Mutating a minibinder against magnesium-dependent phosphatase-1

The starting design is a 75-residue minibinder that rests three strands and two loops against magnesium-dependent phosphatase-1 from Thermoprotei. Every structure and binding outcome here is computed, not measured.

Target: MADVGLRNVKLIIFDLDGTLWDHPDVSSTSPPYQRIERDEIVDSRGERIRLRPCVRRLLEELRARGFRLAVASWNFPGPALRALEALGLLQLFDVVVVEPHPNKSSMLEKIFREVKVKEGEALFVDDNPAIIEGVRRRYPHLKIIRFREERPHLFCEMLDILQRMQ

Starting binder: MAEIELITFDEYDKPTKKPRKLDEKEYEELLKELLNDEDWTVAKKIEFDEDDSYKAQYAINKKTGESYFIRIKLK

Predicted starting complex, target first:
Amino acid sequence: MADVGLRNVKLIIFDLDGTLWDHPDVSSTSPPYQRIERDEIVDSRGERIRLRPCVRRLLEELRARGFRLAVASWNFPGPALRALEALGLLQLFDVVVVEPHPNKSSMLEKIFREVKVKEGEALFVDDNPAIIEGVRRRYPHLKIIRFREERPHLFCEMLDILQRMQ
Amino acid sequence: MAEIELITFDEYDKPTKKPRKLDEKEYEELLKELLNDEDWTVAKKIEFDEDDSYKAQYAINKKTGESYFIRIKLK
């Protein structure tokens, strides 16, 4: 991750499925969730949802340093919000937008309005290249990082960068 | 005058009661009670449906799995 990615950033907006956690579609899982490890939950049918490496530590460090945190997620709200709570992460986010459609640009507009930051002061993290292309077209000054399974330690790298900024 | 609707869900994410309309005072009192209750997590949630008519507040009880979805009409 380039040093430019965090300079002037006040808000970080995260996707959920395939980004913060490994599961591709939390809306397909069945509440309630049971926490089976610090970073892993299971639904009522035995389906597992595990945070990507360093996600919890990164979110906690970002919040401790005064960054605002948001979620923009293509999901039904119930499963997504319950999974975030079961992982103990829900209260770390200042704004959570979970809507059952792929239009992330409209979700980001709501987030920017609520947090009152400019697109140049925000970083958006998502794993879906088609979603990212559409968002980049709407917000040409938004900083964007794509999570890729080939680089599963992205959030650990971000945490290292953040810690060096002290 | 905002139109505020409370929807209650059980731990299986199923509605448990008919939606209840709240006035602004009832909403403020409920939110205050939830924020002071350590068993409840109150998320600052903004959910707009496709016509962008509503804003939402979400709360969930860590012990029971009961949750509240509170819709507030914006327009």
């Amino acid at each position: 991750m380039a040093d430019v990615g965090l300079r002037n950033v006040k808000l970080i907006i995260f996707d959920l499925d395939g980004t913060l956690w490994d599961h591709p579609d939390v809306s397909s899982t069945s509440p309630p969730y049971q926490r089976i490890e610090r970073d892993e939950i299971v639904d009522s049918r035995g389906e597992r949802i595990r945070l990507r490496p360093c996600v919890r530590r990164l979110l906690e460090e970002l919040r401790a340093r005064g960054f605002r945190l948001a979620v923009a997620s293509w999901n039904f709200p119930g499963p997504a919000l319950r999974a975030l709570e079961a992982l103990g992460l829900l209260q770390l986010f200042d704004v959570v937008v979970v809507e059952p459609h792929p239009n992330k640009s409209s979700m980001l507009e709501k987030i920017f309005r609520e947090v009152k930051v400019k697109e140049g002061e925000a970083l958006f993290v998502d794993d879906n290249p088609a979603i990212i292309e559409g968002v980049r077209r709407r917000y040409p000054h938004l900083k964007i990082i794509r999570f890729r399974e080939e680089r599963p330690h992205l959030f650990c790298e971000m945490l290292d960068i953040l810690q060096r900024m002290q | 005058m905002a139109e505020i609707e409370l929807i209650t869900f059980d731990e299986y994410d199923k509605p448990t009661k008919k939606p209840r309309k709240l006035d602004e005072k009832e909403y403020e009192e409920l939110l205050k009670e939830l924020l002071n209750d350590e068993d409840w997590t109150v998320a600052k949630k903004i959910e707009f449906d496709e016509d962008d008519s509503y804003k939402a507040q979400y709360a969930i009880n860590k012990k029971t799995g009961e949750s509240y979805f509170i819709r507030i009409k914006l327009k």

The binder's D10–D13 loop lies beside the target's P32 and R82, and binder residues G65 and S67 also hydrogen-bond to R82. On the binder's strands, T41, A43, Y58 and I60 cover a patch that includes target L81, E85 and L90. A second binder loop, beginning at K44, runs past target D94. Each candidate mutates the best design so far, called the parent, and is compared with it.

1. Binder loop residues K45 and I46 only graze the target's V96. If we make K45I/I46M, do we lose predicted affinity? Result: No, we gain it, and this candidate becomes the parent. I45 settles against target L81 and V96, while M46 reaches V97, K110 and E114. A nonpolar side chain probably suits the leucine and valine better than lysine does, though this pair alone cannot assign the credit.

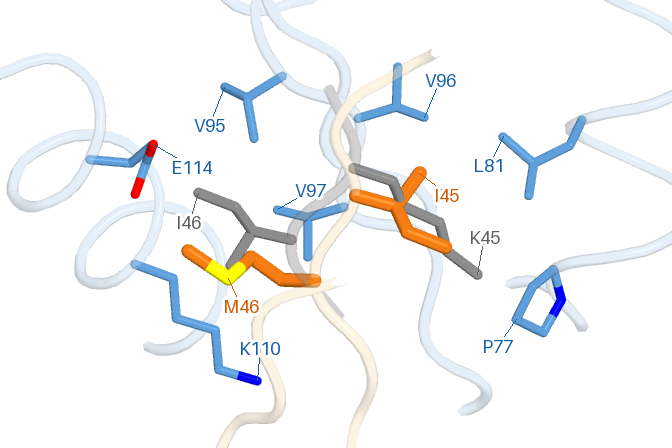
K45I/I46M near target L81, V96, V97, K110 and E114, with old side chains in gray, new ones in orange and target residues in blue. Here and below, any dashes link polar atoms that lie close in one sampled model; the text goes by what most predictions agree on, which may be fewer bonds.

2. In this parent, K44 has a backbone hydrogen bond to target V96 and a salt bridge to E114, while F48 brushes E99, H101 and K110. If K44E/F48M went into the binder, would the modelled complex be more or less stable? Result: Less stable, so the parent stays. E44 keeps the backbone bond but loses the salt bridge, and M48 lies against K110. An acid may be unwelcome near E114, but either mutation could be responsible.

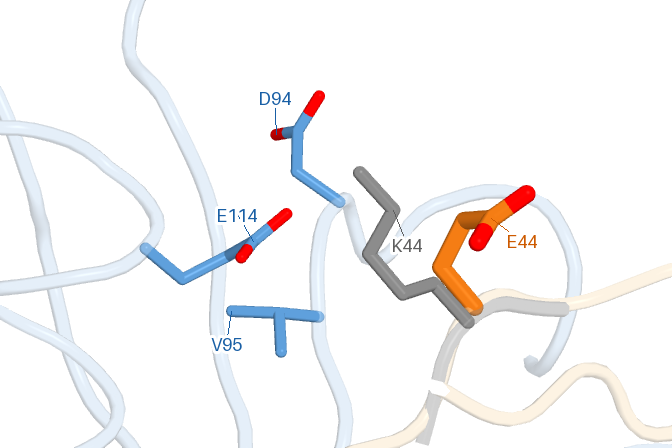
K44E beside target D94, V95 and E114.

3. The binder's M46 contacts target V97, K110 and E114. Is the predicted interaction likely to be reinforced by M46I? Result: No, likely left as is, and M46 is retained. Isoleucine covers the same residues, adding V95 and a backbone hydrogen bond to V96. Since restoring the original residue costs nothing evident, K45I probably supplied the first candidate's gain.

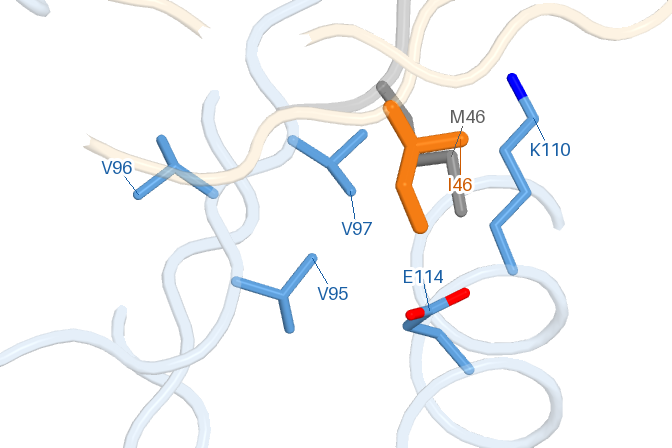
M46I among target V95, V96, V97, K110 and E114.

4. Binder D13 sits against target G78 and forms a salt bridge with R82, while E47 lightly touches E99 and K110. Does D13E/E47Q leave the predicted affinity intact? Result: Yes, it is intact, and the parent stands. E13 preserves the contacts and salt bridge, and Q47 remains peripheral. Either acid seems able to reach the arginine.

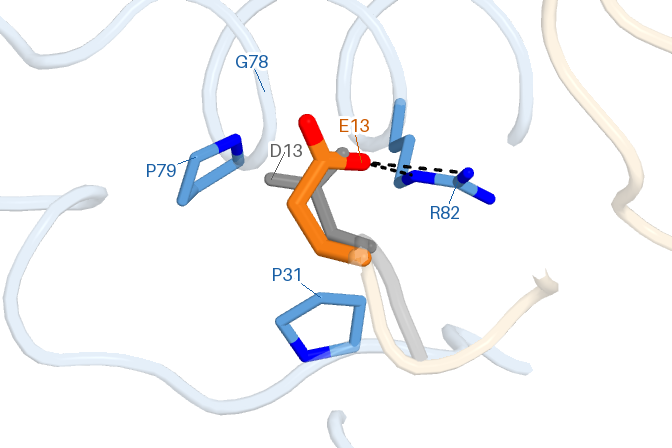
D13E with target P31, G78, P79 and R82.

5. Binder E11 hydrogen-bonds to target R82 through its backbone, and F48 skims E99, H101 and K110. What does E11A/F48Q do to the computed strength of the complex? Result: Nothing notable, so neither is kept. A11 makes the same backbone bond, Q48 skims E99 and K110, and binder T41 picks up target Q91. Neither original side chain appears to contribute much in this parent.

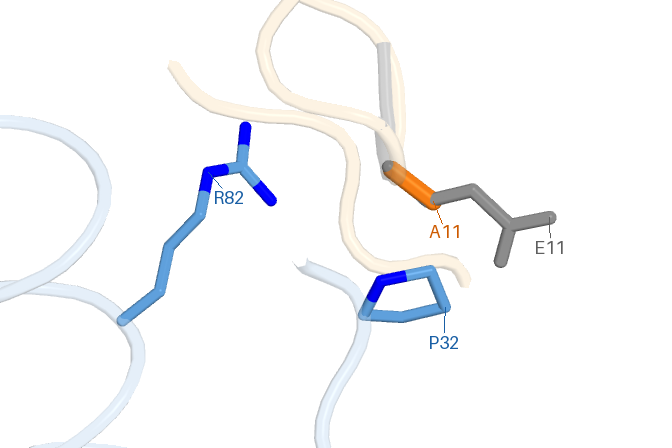
E11A near target P32 and R82.

6. The binder's loop residue Y12 rests on target P32, and its strand residue T41 hydrogen-bonds to E85 and touches L90. If we make Y12W/T41S, do we lose predicted affinity? Result: Yes, it falls sharply, and the candidate is dropped. The binder can no longer be placed reliably, so there are no new contacts to interpret. Tryptophan may be too bulky, or threonine's methyl group may be missed, but the two cannot be separated.

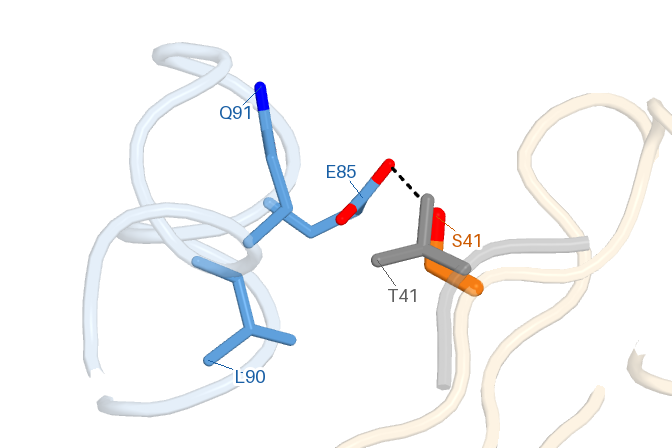
T41S with target E85, L90 and Q91.

7. Binder E11 again offers target R82 only a backbone hydrogen bond. If E11K went in, would the modelled complex be more or less stable? Result: About equally stable, and the parent is unchanged. K11 keeps the bond. That even a charge reversal is tolerated suggests the side chain points away from the arginine.

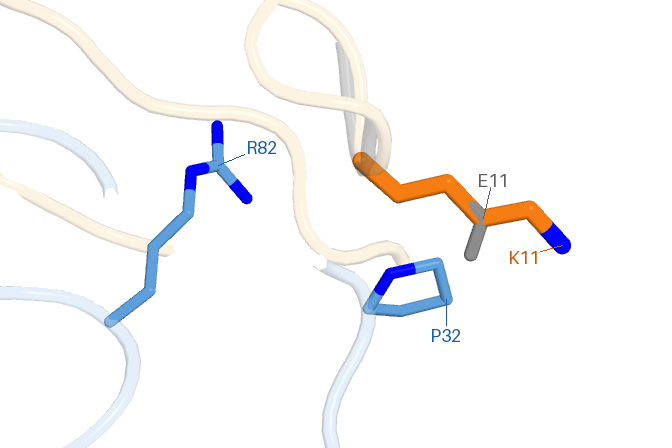
E11K near target P32 and R82.

8. The binder's E47 sits at the fringe of target E99 and K110. Is the predicted interaction likely to be reinforced by E47H? Result: Yes, likely reinforced, giving a new parent. H47 lies against V97 and K110 and hydrogen-bonds to E114. Binder K44 gives up V96 and E114 for a salt bridge with target D94, close to the like-charged R63. Histidine probably helps by offering both a flat surface and a hydrogen-bond donor among these acidic residues.

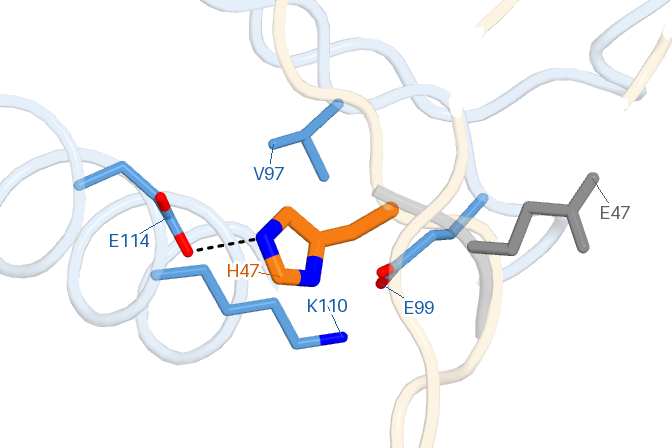
E47H among target V97, E99, K110 and E114.

9. Farther along the binder loop, E50 leans on target H101. Does E50D leave the predicted affinity intact? Result: Yes, it is intact, and E50 stays. The shorter aspartate still reaches H101, so the exact length seems unimportant.

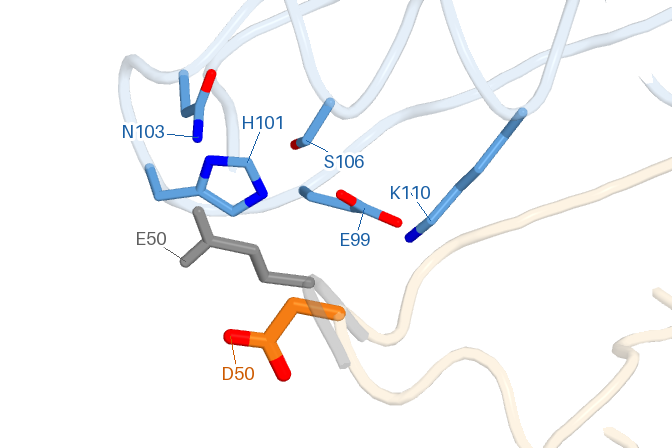
E50D with target E99, H101, N103, S106 and K110.

10. Besides E50 on target H101, the binder has D52 in a salt bridge with R113. What does E50D/D52E do to the computed strength of the complex? Result: Nothing notable, and the parent remains. D50 has no consistent partner, and E52 only brushes K110. These contacts may be worth little because water competes well for exposed charges.

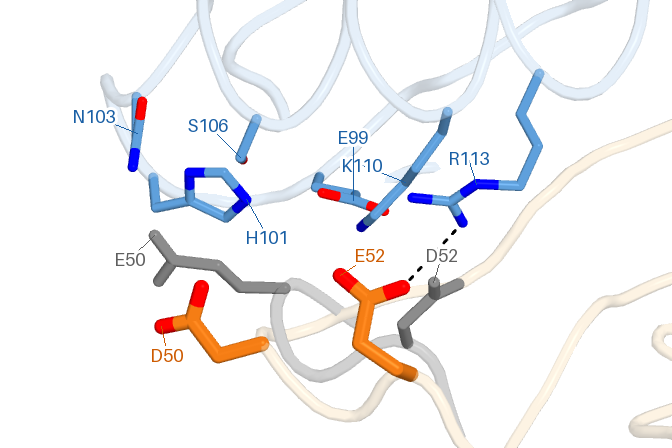
E50D/D52E near target H101, K110 and R113.

11. In the current parent, E11 still bonds to target R82 through its backbone. If we make E11Q, do we lose predicted affinity? Result: No, it is kept, with no change of parent. Q11 preserves the bond, as alanine and lysine did. Binder K44 loses its salt bridge to target D94 without apparent cost.

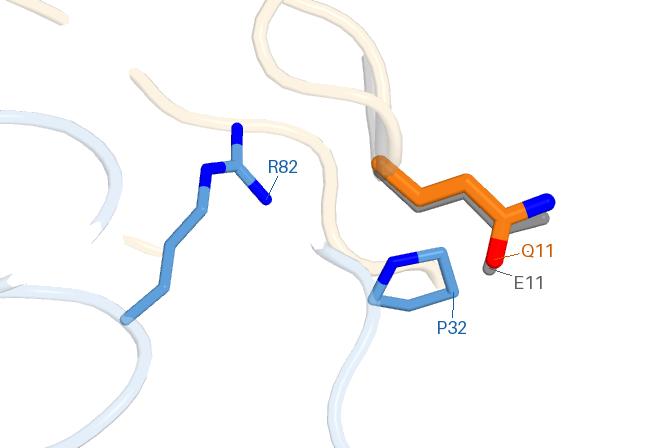
E11Q near target P32 and R82.

12. Binder I45 now pairs its backbone with target V96 and touches E114, while H47 engages V97, K110 and E114. If I45L/H47Y went in, would the modelled complex be more or less stable? Result: About equally stable, so the parent holds. L45 moves to target P77, L81 and V98, and Y47 to P77 and P100. Binder K44 leaves D94 and joins M46 in backbone bonding to V96. The loop seems to find a different but comparable fit.

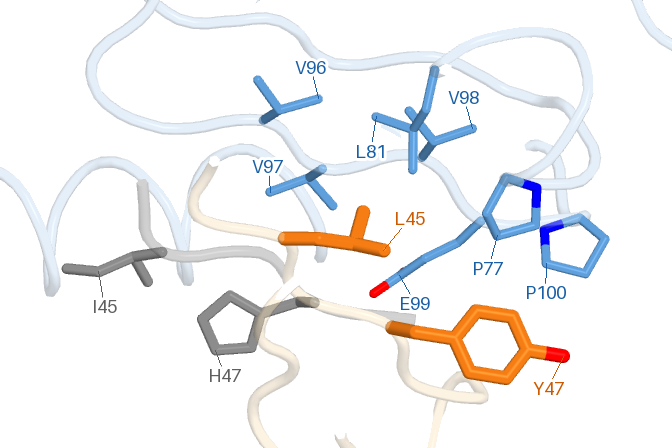
I45L/H47Y with target P77, L81, V96, V98 and P100.

13. The binder's D13 touches target G78 and pairs its charge with R82. Is the predicted interaction likely to be reinforced by D13S? Result: No, likely undermined, and D13 stays. Serine hydrogen-bonds to R82 but loses the salt bridge and the G78 contact. Given that glutamate was tolerated, this position probably needs a negative charge within reach of the arginine.

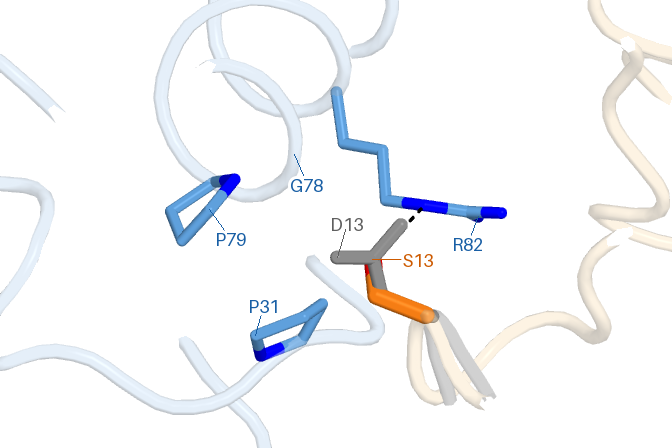
D13S with target P31, G78, P79 and R82.

14. Binder loop residue D10 makes a backbone hydrogen bond to target R82. Does D10E leave the predicted affinity intact? Result: No, it drops steeply, and the mutation is discarded. E10 forms a salt bridge with R82, but the backbone bonds from positions 10 and 11 disappear. Binder Y12 also leaves target P32, and D13 leaves G78. The shorter aspartate may hold the loop in a shape that matters more than an extra charge pair.

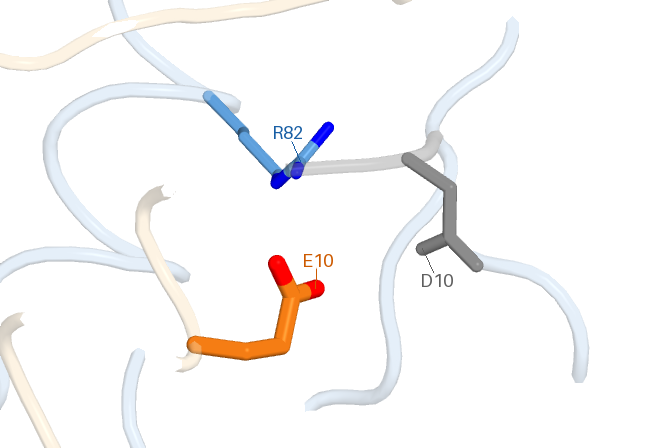
D10E beside target R82, with the old binder laid onto the new pose.

15. Binder strand residue A43 touches target L90. What does A43V do to the computed strength of the complex? Result: It strengthens it, and this becomes the parent. V43 reaches both L90 and V96, although binder K44 parts from target D94 and the nearby R63. Valine favors strands and probably fills nonpolar space that alanine left open.

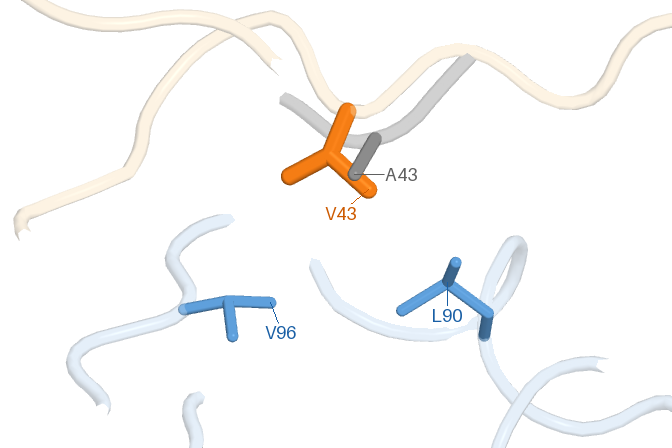
A43V with target L90 and V96.

16. Binder F48 now rests on target P77, and strand residue Y58 covers L81 and L90. If we make F48Q/Y58F, do we lose predicted affinity? Result: Yes, it falls a long way, so the parent stays. F58 keeps both leucines, but Q48 trades P77 for a backbone bond to E99. Binder V43 loses target V96, and I45 loses V95 and its backbone bond to V96, while K44 bonds to V96 and E114. The loop appears to slip. F48Q was tolerated in candidate 5, but the ring had no P77 contact to lose then.

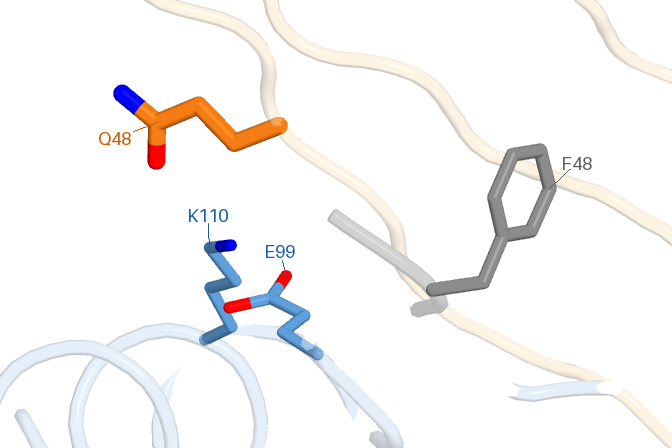
F48Q near target E99 and K110, with the old binder laid onto the new pose.

17. Binder I45 touches target V95 and E114 and pairs its backbone with V96, while Y58 lies over L81 and L90. If I45L/Y58F went in, would the modelled complex be more or less stable? Result: Much less stable, and neither is kept. F58 holds its contacts, but L45 only grazes V96, which binder M46 also loses. Isoleucine's branch near the backbone may support the pairing here. Leucine was tolerated alongside H47Y in an earlier parent, so any penalty seems to depend on its neighbors.

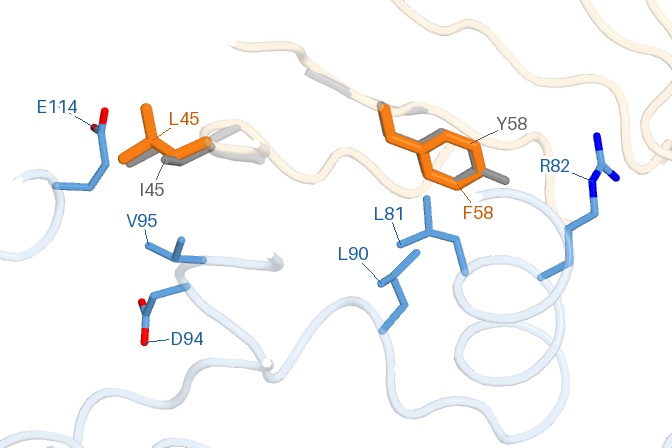
I45L/Y58F with target L81, L90, V95 and E114.

18. The binder's Y58 covers target L81 and L90. Is the predicted interaction likely to be reinforced by Y58F alone? Result: No, likely left as is, and Y58 remains. Phenylalanine makes the same contacts, so the hydroxyl seems dispensable. The previous two losses therefore probably arise from F48Q and I45L, alone or in combination with Y58F.

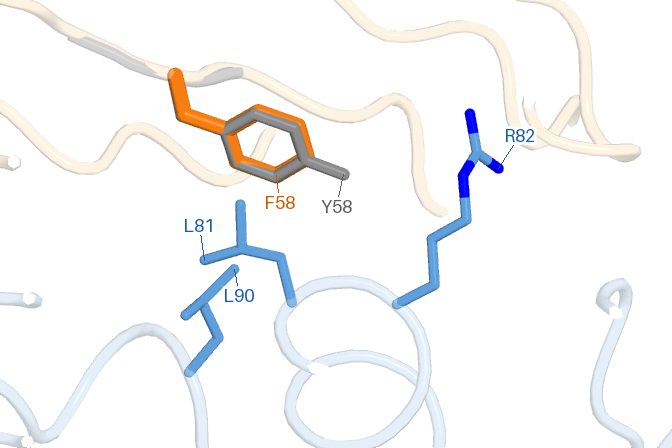
Y58F with target L81, R82 and L90.

The best design is candidate 15, which carries A43V/K45I/I46M/E47H. It has a confidently modelled interface and is predicted to bind far better than the starting design.

Final binder: MAEIELITFDEYDKPTKKPRKLDEKEYEELLKELLNDEDWTVVKIMHFDEDDSYKAQYAINKKTGESYFIRIKLK

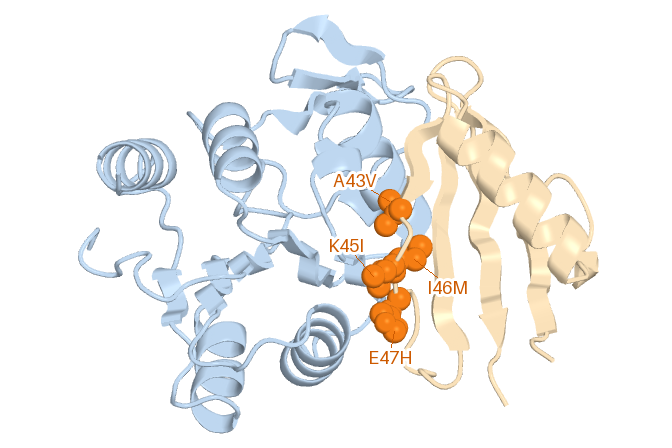
The final complex, with the target in pale blue, the binder in pale orange and side chains that differ from the start as orange spheres.

The predictions favor a binder that surrounds target R82, with backbone hydrogen bonds from positions 10, 11 and 65, a hydrogen bond from S67 and an acid at 13. They favor keeping aspartate at 10, while position 11 accepts varied side chains.

Over target L81, L90 and V96, they favor nonpolar cover: valine at binder position 43, methionine at 46 (isoleucine did as well in an earlier parent) and an aromatic ring at 58. Binder I45 and H47 pair their backbones with the target strand at V96–V98, with histidine also bonding to E114, while F48 covers P77. The outer contacts of binder positions 50 and 52 appear to matter little.

The predictions argue against lengthening D10, replacing D13 with serine, and making Y12W/T41S or K44E/F48M. Once the loop is seated as in the final design, they also warrant caution with leucine at 45 and glutamine at 48.